User: What is the target, and where does the binder sit on it?

The target sequence is: MIKLDPIIAVKDVLSSARWYEELFGLKNNHGGSNFAVLQDESGETVICLHEWGSHNHPSMTDPTILPGNGLILYFKTTDFESIRGKAEEMEVQIIQDTHRNTNYNRLEFSIKDLDGYYISITEYHNYQG

The starting design, a 90-residue minibinder, is: HHHASPEEAEAMLAEMRAILAEMEALNRQLRKMGESEESRRILRRLERLMRRLQRDMAAAAKYGVFIPNILFFLFESAISDTEKFIRAYQ

Folding the sequences together gives this model.
């Protein structure tokens, strides 16, 4: 088995954690002002937030590399309507508004988080299910 | 040059996780509080927990107990938050 626990660098861990909690309903039960582990309601890690510029990790200290370029955070959810409504309430920057992705026949929209990470949000689907 | 057994390593990590959980909760409380006698009492508890966590981390290094990277980041964050409060309360 292989599982990915992604860690992204952010300017302000507490602010980003609140943003992800409000938008996606994730839980910030483990962390502080420098590092946070965001979990779903089952306790599974979805994404981790690390303070940008930390001396403890070389991939998060080089200011000449734009973070997140070439990365899409692709969230599949069973709560699509609720999350789309939250994005409107929070006045999140919408990059591509709701449309049907013809490859999967599922609704999706795209946004930027507080640090400019590109996020695509889609109705839940399984490649083989 | 003793190395901890798997059972000893598991017990050490469990203790560190318990300390972390309490430090995280107390730091969250302090972030919502202004300076008061109650917040100073919480900070004294945090300081004791921080010293215990630091001792446990040093023991883990000494006895070859591996701390997973994500857990290590959580320990450092809790310590850093506590140190920031200590400086702010001086």
């Amino acid at each position: 088995m292989i599982k990915l626990d992604p860690i992204i660098a952010v300017k302000d861990v507490l602010s980003s954690a609140r943003w992800y909690e409000e938008l996606f309903g994730l839980k910030n039960n483990h962390g502080g002002s420098n590092f946070a582990v965001l979990q779903d309601e089952s306790g599974e890690t979805v994404i981790c937030l690390h303070e940008w510029g930390s001396h403890n990790h070389p991939s998060m200290t080089d200011p000449t590399i734009l973070p997140g370029n070439g990365l899409i955070l692709y969230f599949k959810t069973t709560d699509f309507e609720s999350i789309r409504g939250k994005a409107e309430e929070m006045e999140v920057q919408i990059i591509q508004d709701t449309h049907r992705n013809t490859n999967y026949n599922r609704l999706e929209f795209s946004i930027k988080d507080l640090d400019g990470y590109y996020i695509s949000i889609t109705e839940y689907h399984n490649y083989q299910g | 040059h003793h190395h901890a057994s798997p059972e000893e390593a598991e017990a050490m990590l469990a203790e560190m996780r318990a300390i972390l959980a309490e430090m995280e909760a107390l730091n969250r409380q302090l972030r919502k509080m202004g300076e008061s006698e109650e917040s100073r009492r919480i900070l004294r508890r945090l300081e004791r927990l921080m010293r215990r966590l630091q001792r446990d981390m040093a023991a883990a290094a000494k006895y070859g107990v591996f701390i997973p990277n994500i857990l290590f980041f959580l320990f450092e964050s809790a310590i850093s938050d506590t140190e920031k409060f200590i400086r702010a309360y001086q």

Reply: The target is a VOC family protein from Sphingobacterium, possibly one domain of it. The site centres on its loop from His30 to Asn34 and the following strand, which carries Phe35 and Val37. The binder meets it with helices 1 and 3. All structures and binding outcomes here are computer predictions, not measurements. Each mutant is built on and compared with the template, the best design so far.

User: Binder Ile70, in helix 3, rests against target Asp5 and Phe35. What does Ile70Val do?

Reply: Computed binding is essentially unchanged, and the template keeps isoleucine. Valine loses target Asp5 but still reaches Phe35, suggesting that the extra carbon adds little here.

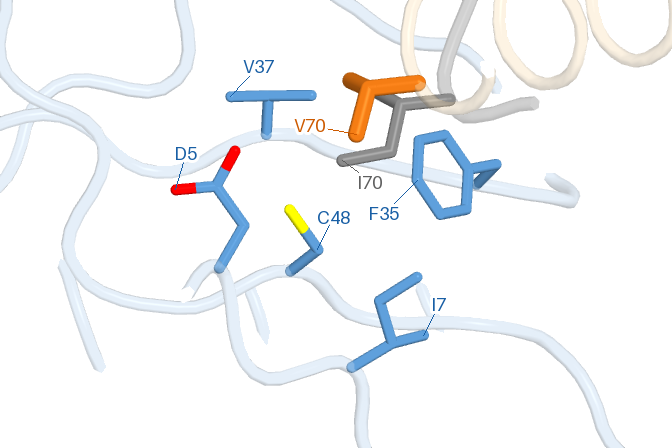
Ile70Val is shown with the old side chain gray, the new one orange, and target residues including Asp5 and Phe35 blue. Dashes in these pictures mark polar contacts in a single prediction; a bond that most other predictions lack is treated as absent in the text.

User: In helix 1, Glu24 touches target His30 and hydrogen-bonds to the Gly31 backbone, while binder Arg28 grazes target Asn29. What about Glu24Arg with Arg28Pro?

Reply: Predicted affinity is lower, so neither is kept. The mutant has no reliable placement on the target. Proline may disrupt the helix, though the charge reversal could also contribute.

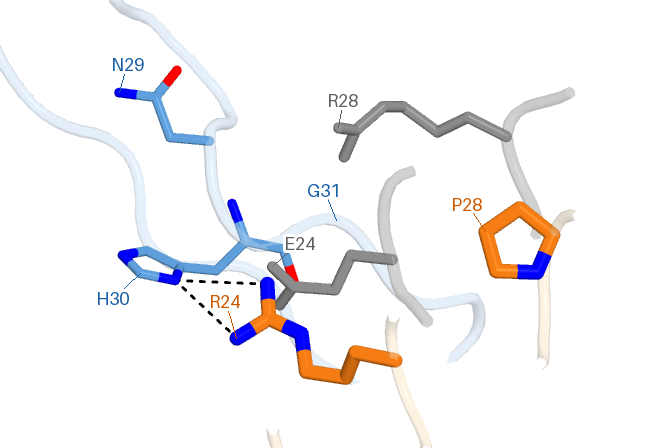
Glu24Arg and Arg28Pro appear with target Asn29, His30 and Gly31.

User: In helix 3, Phe73 contacts target Phe35, His50 and His57, and binder Glu76 brushes target Asn34. How do Phe73Leu and Glu76Arg fare?

Reply: The pair is predicted to stabilize the complex, and this mutant becomes the template. Leu73 retains only target Phe35, while Arg76 lies against target His55. Target Asn34 loses its hydrogen bond to binder Ser80, gains one to Asp81, and bonds to Ser77 through its side chain instead of its backbone. Arginine's reach may help, but the two effects are not separated.

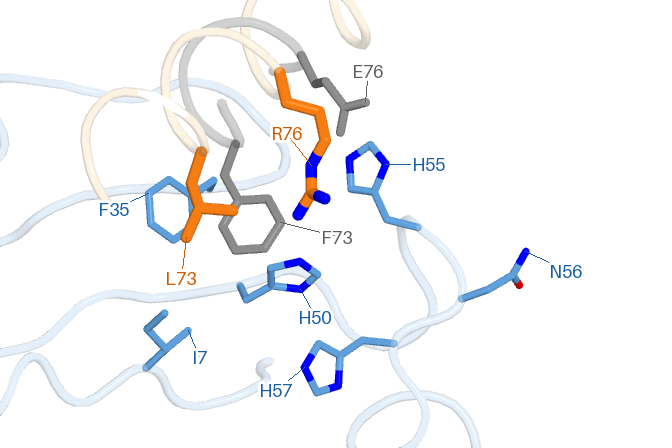
Phe73Leu and Glu76Arg appear with target Phe35, His50, His55 and His57.

User: Binder Leu74, also in helix 3, sits against target His30, Phe35 and Val37. What if Leu74Tyr comes with Glu24Gln, replacing the glutamate at target His30 and Gly31?

Reply: Computed binding goes down sharply, and the template stays. No dependable complex emerges. Tyrosine may be too large for leucine's space, although either mutation could be responsible.

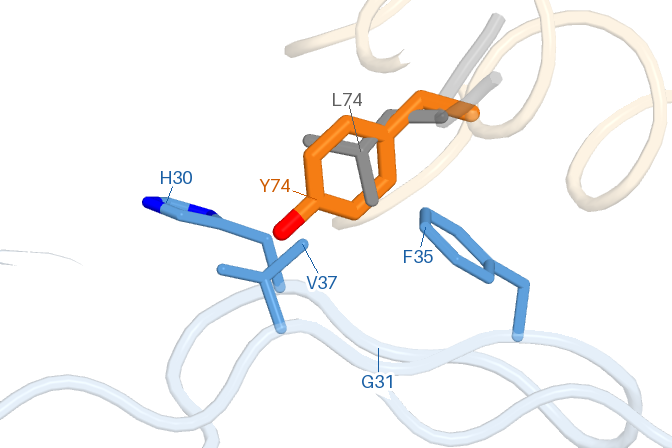
Leu74Tyr is drawn with target His30, Gly31, Phe35 and Val37.

User: And Leu74Tyr with Ser80Glu, where the helix 3 serine only skims target Asn34?

Reply: The modelled interaction gets much weaker, and both are dropped. The binder's placement is again uncertain. Tyrosine is common to both mutants, which strengthens the suspicion of crowding without proving it.

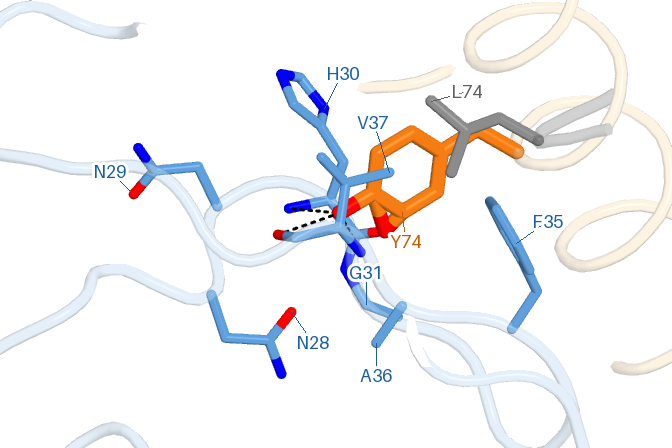
Leu74Tyr is drawn with target His30, Phe35, Ala36 and Val37.

User: What does Ser80Asp alone do at that spot?

Reply: Predicted affinity is higher, and Asp80 enters the template. It hydrogen-bonds to target Asn34 and His55, while binder Asp81 gives up its bond to Asn34. A short carboxylate seems well placed to bridge these two polar side chains.

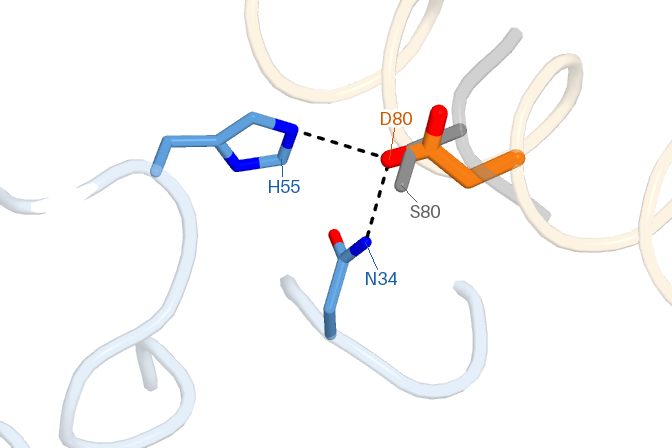
Ser80Asp is shown with target Asn34 and His55.

User: Its neighbour Asp81 touches target Ser33, hydrogen-bonding to both backbone and side chain. What happens with Asp81His?

Reply: It is predicted to destabilize the complex severely, so aspartate stays. There is no trustworthy structure to inspect, but a histidine ring probably cannot reproduce the carboxylate's hold on that serine.

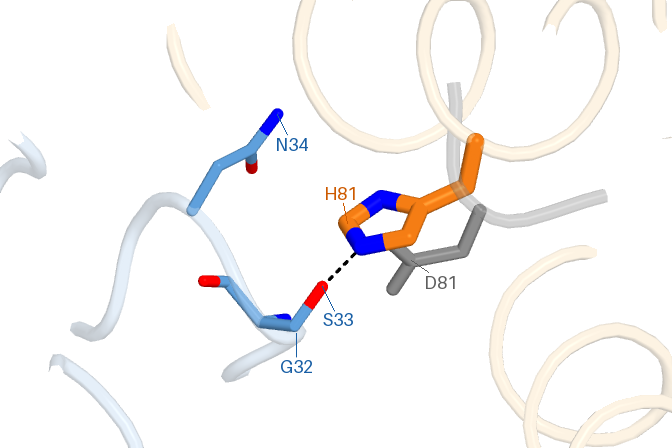
Asp81His appears with target Gly32, Ser33 and Asn34.

User: Binder Ser77, in helix 3, hydrogen-bonds to target Asn34. What about Ser77Val?

Reply: Computed binding goes down steeply, and valine is not kept. No clear binding arrangement is predicted. Valine removes the hydroxyl and adds a branched, nonpolar group, likely a poor match for the target's polar loop.

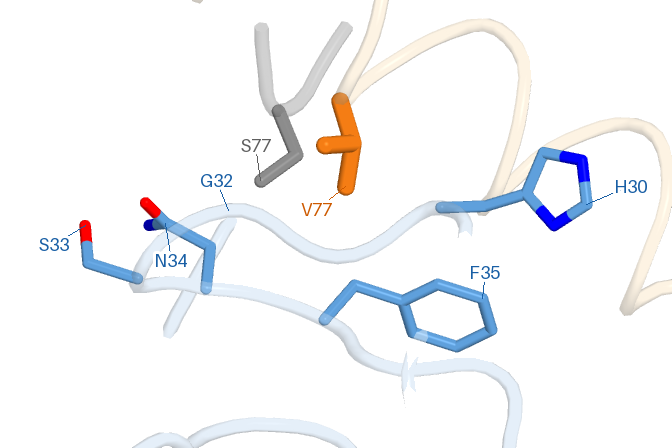
Ser77Val is drawn with target Gly32, Ser33, Asn34 and Phe35.

User: Suppose that serine changes by Ser77Asn, alongside Gly34Pro in a binder loop and Lys84Tyr in helix 3, two positions without steady target contact?

Reply: The modelled interaction gets stronger, and all three carry forward. Asn77 nestles against target Gly32 and Asn34 and hydrogen-bonds to the backbone of Ser33, Asn34 and Phe35. Binder Pro34 and Tyr84 make no lasting contact. The backbone bonds are a plausible cause, but indirect help from the other mutations cannot be excluded.

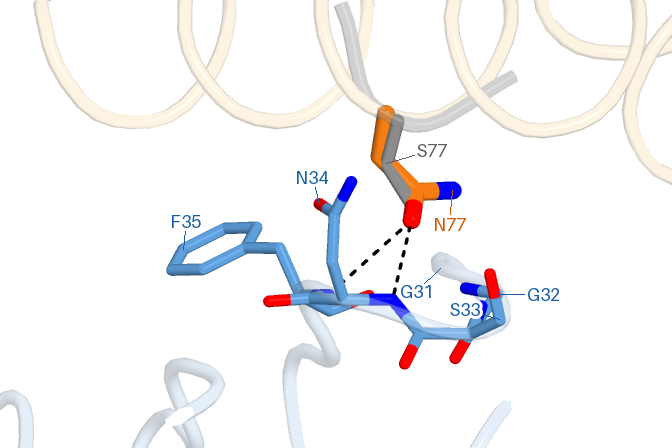
Ser77Asn is shown with target residues Gly31 through Phe35.

User: With binder Arg76 on target His55 and binder Asn77 on that backbone, what do Arg76Ile and Asn77Glu do?

Reply: Predicted affinity is far lower, leaving the template as it is. The mutant cannot be placed with confidence. Isoleucine may fall short of the histidine, and glutamate may bring too much length and charge to the loop.

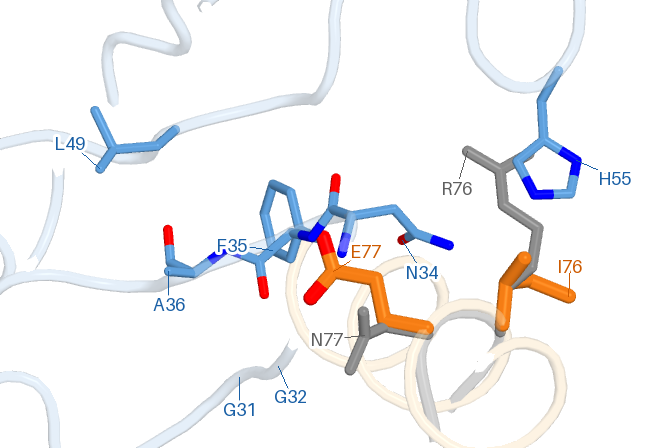
Arg76Ile and Asn77Glu are overlaid on the template's pose, with target Asn34, Phe35 and His55.

User: Binder Glu24 now hydrogen-bonds to target His30 as well as the Gly31 backbone. What about Glu24Ala with Asn77Ser, which restores serine beside target Ser33 to Phe35?

Reply: Computed binding goes up, making this the template. Ala24 lies against target His30, joined by binder Leu20 and Ala21. Ser77 keeps the backbone bonds, hydrogen-bonds to the target's Asn34 side chain and touches Phe35. Binder Ile70 trades target Ile7 for Val37, and binder Leu74 leaves target His30. Smaller side chains may let both helices settle closer, though neither mutation can be credited alone.

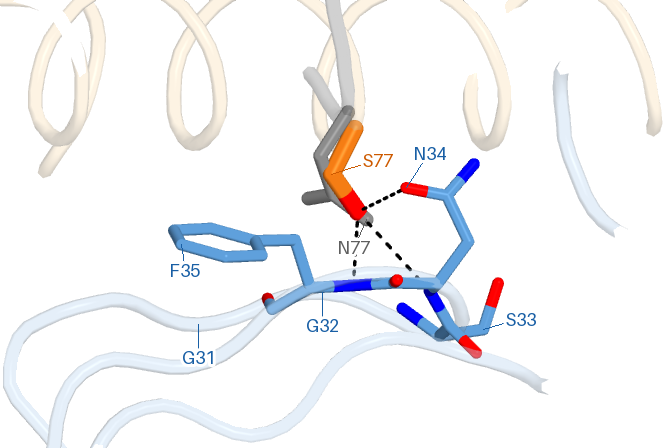
Asn77Ser appears with target residues Gly31 through Phe35.

User: Binder Arg31, in helix 1, leans on target Leu14, and binder Arg76 on target His55. How does Arg31Tyr with Arg76Tyr compare?

Reply: The pair is predicted to destabilize the complex greatly and is set aside. Tyr31 only grazes target Ser33, and Tyr76 has no steady partner. Binder Ser77 stops packing against target Phe35, although binder Arg28 gains a bond to the target's Gly31 backbone. Rigid rings apparently cannot stand in for the long, flexible arginines at one or both positions.

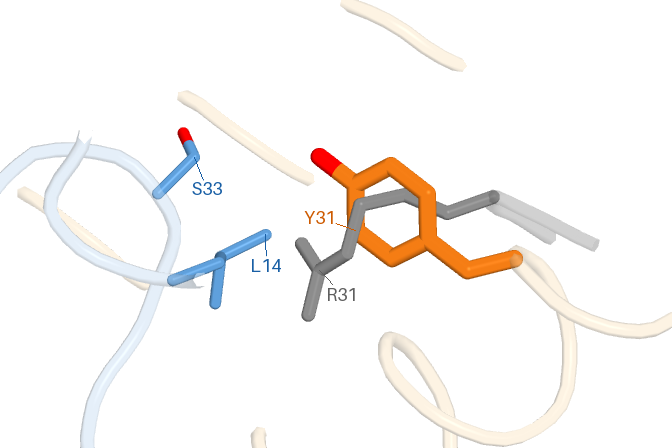
Arg31Tyr is drawn with target Leu14 and Ser33.

User: Binder Leu73 touches target Phe35, and binder Ser77 holds the adjoining backbone. What follows from Leu73Ile and Ser77Asp?

Reply: The modelled interaction gets far weaker, so the template is unchanged. No convincing pose results. Isoleucine's branching could disturb packing, or aspartate's charge could be unwelcome against the backbone.

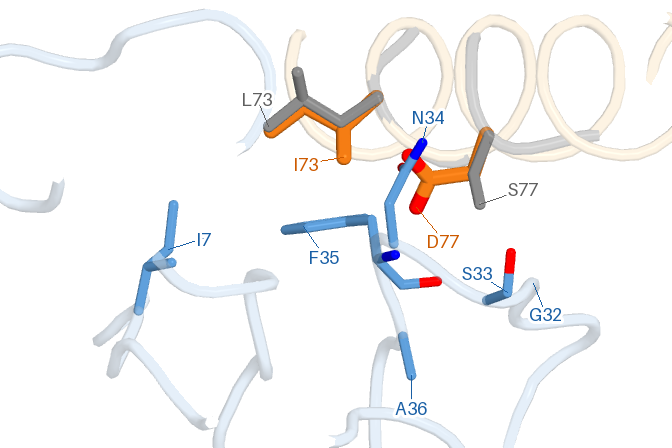
Leu73Ile and Ser77Asp are overlaid on the template's pose, with target Ile7, Ser33, Asn34 and Phe35.

User: What about Ala21Val, Leu74Glu and Asp81Trp? On the target, the alanine touches His30, the leucine covers Phe35, Ala36 and Val37, and the aspartate bonds to Ser33.

Reply: Predicted affinity is much lower, and none is retained. The new contacts are uncertain. Putting charge on a hydrophobic patch and removing the serine's carboxylate partner are both likely costs, while valine's share is unknown.

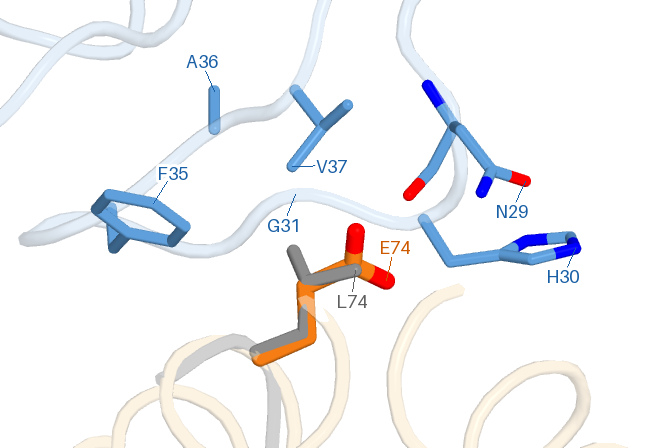
Leu74Glu is overlaid on the template's pose, with target Phe35, Ala36 and Val37.

User: And Ser77Asp by itself, replacing the serine bonded to target Ser33, Asn34 and Phe35?

Reply: Computed binding goes down by a wide margin, so serine remains. The binder again lacks a reliable pose, this time without Leu73Ile. Since similarly sized asparagine is accommodated in an earlier template, the likely problem is aspartate's charge or its inability to donate hydrogen bonds.

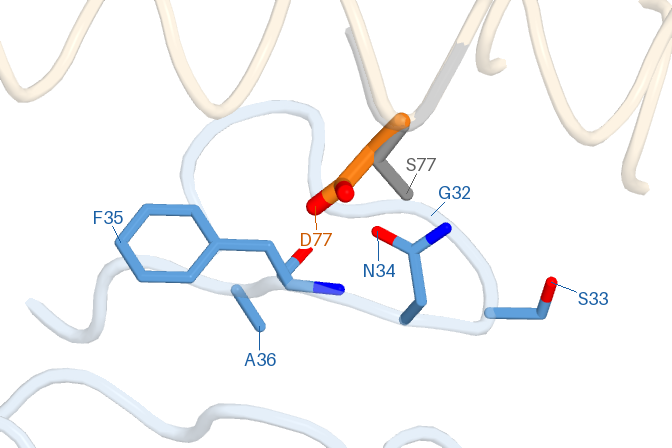
Ser77Asp is overlaid on the template's pose, with target residues Gly32 through Ala36.

User: Binder Leu20 and Ala24 touch target His30, while binder Ile70 contacts target Asp5, Phe35, Val37 and Cys48. What do Leu20Tyr, Ala24Asp and Ile70Arg do?

Reply: Together they are predicted to destabilize the complex heavily, and all are discarded. Without a credible structure, the cause is unclear. Arginine may suit the largely nonpolar patch poorly, and the other two may crowd the histidine.

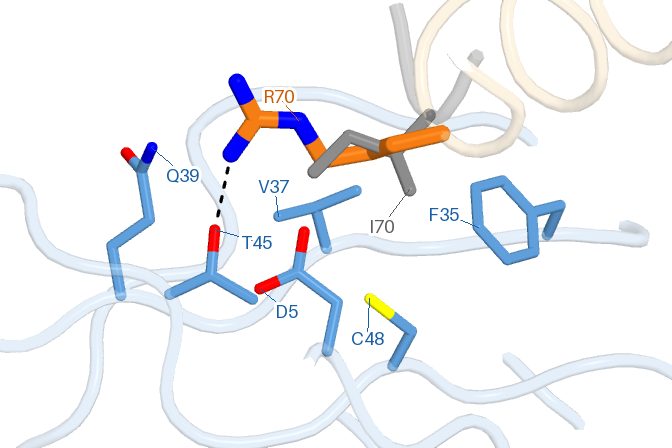
Ile70Arg is shown with target Asp5, Phe35, Val37 and Cys48.

User: What does Arg76Thr do, given the arginine's contact with target His55?

Reply: The modelled interaction gets much weaker, and arginine stays. Threonine scarcely reaches target His55, and binder Asp80 loses its hydrogen bond to that residue. This suggests that arginine both packs against the histidine and steadies it for Asp80.

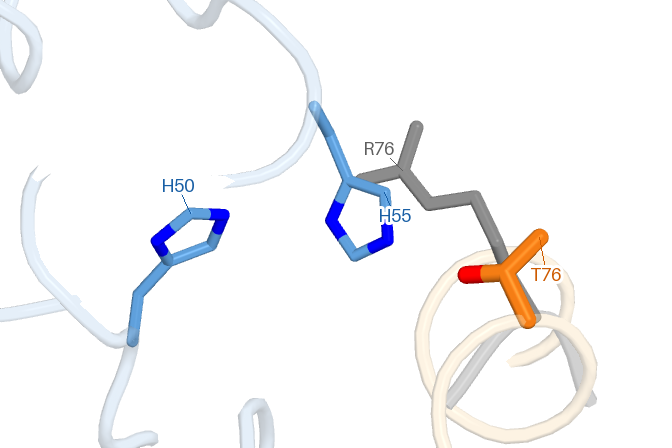
Arg76Thr appears with target His50 and His55.

User: Which design is best overall?

Reply: It is the template formed by Glu24Ala and Asn77Ser, with predicted affinity far higher than the starting design's and a confidently modelled interface. Relative to the start, it carries Glu24Ala, Gly34Pro, Phe73Leu, Glu76Arg, Ser80Asp and Lys84Tyr.

Its sequence is: HHHASPEEAEAMLAEMRAILAEMAALNRQLRKMPESEESRRILRRLERLMRRLQRDMAAAAKYGVFIPNILFLLFRSAIDDTEYFIRAYQ

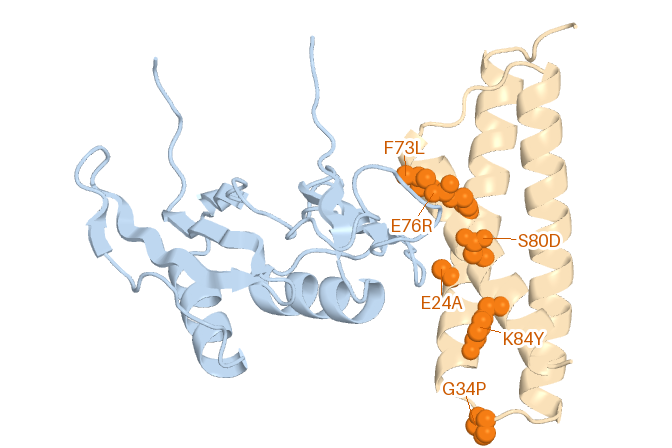
The whole final complex shows the target in pale blue, the binder in pale orange, and side chains that differ from the start as orange spheres.

User: What does this target want from a binder?

Reply: The predictions favor a helix 3 with a nonpolar stretch followed by a polar one. Aliphatic Ile70, Leu73 and Leu74 cover the target strand around Phe35, with valine also tolerated at 70 in the starting design. Binder position 77 suits a compact hydrogen-bond donor, serine or asparagine, against the target backbone. Long Arg76 and short, acidic Asp80 share target His55, with Asp80 also reaching target Asn34, and binder Asp81 holds target Ser33. On helix 1, nonpolar Leu20, Ala21 and Ala24 meet target His30, while binder Arg31 reaches target Leu14.

The clearest things to avoid, each lowering computed binding on its own, are valine or aspartate at 77, threonine at 76 and histidine at 81. Tyrosine or glutamate at 74, arginine at 70 and proline within helix 1 also look unfavorable, but that evidence comes only from combined mutations.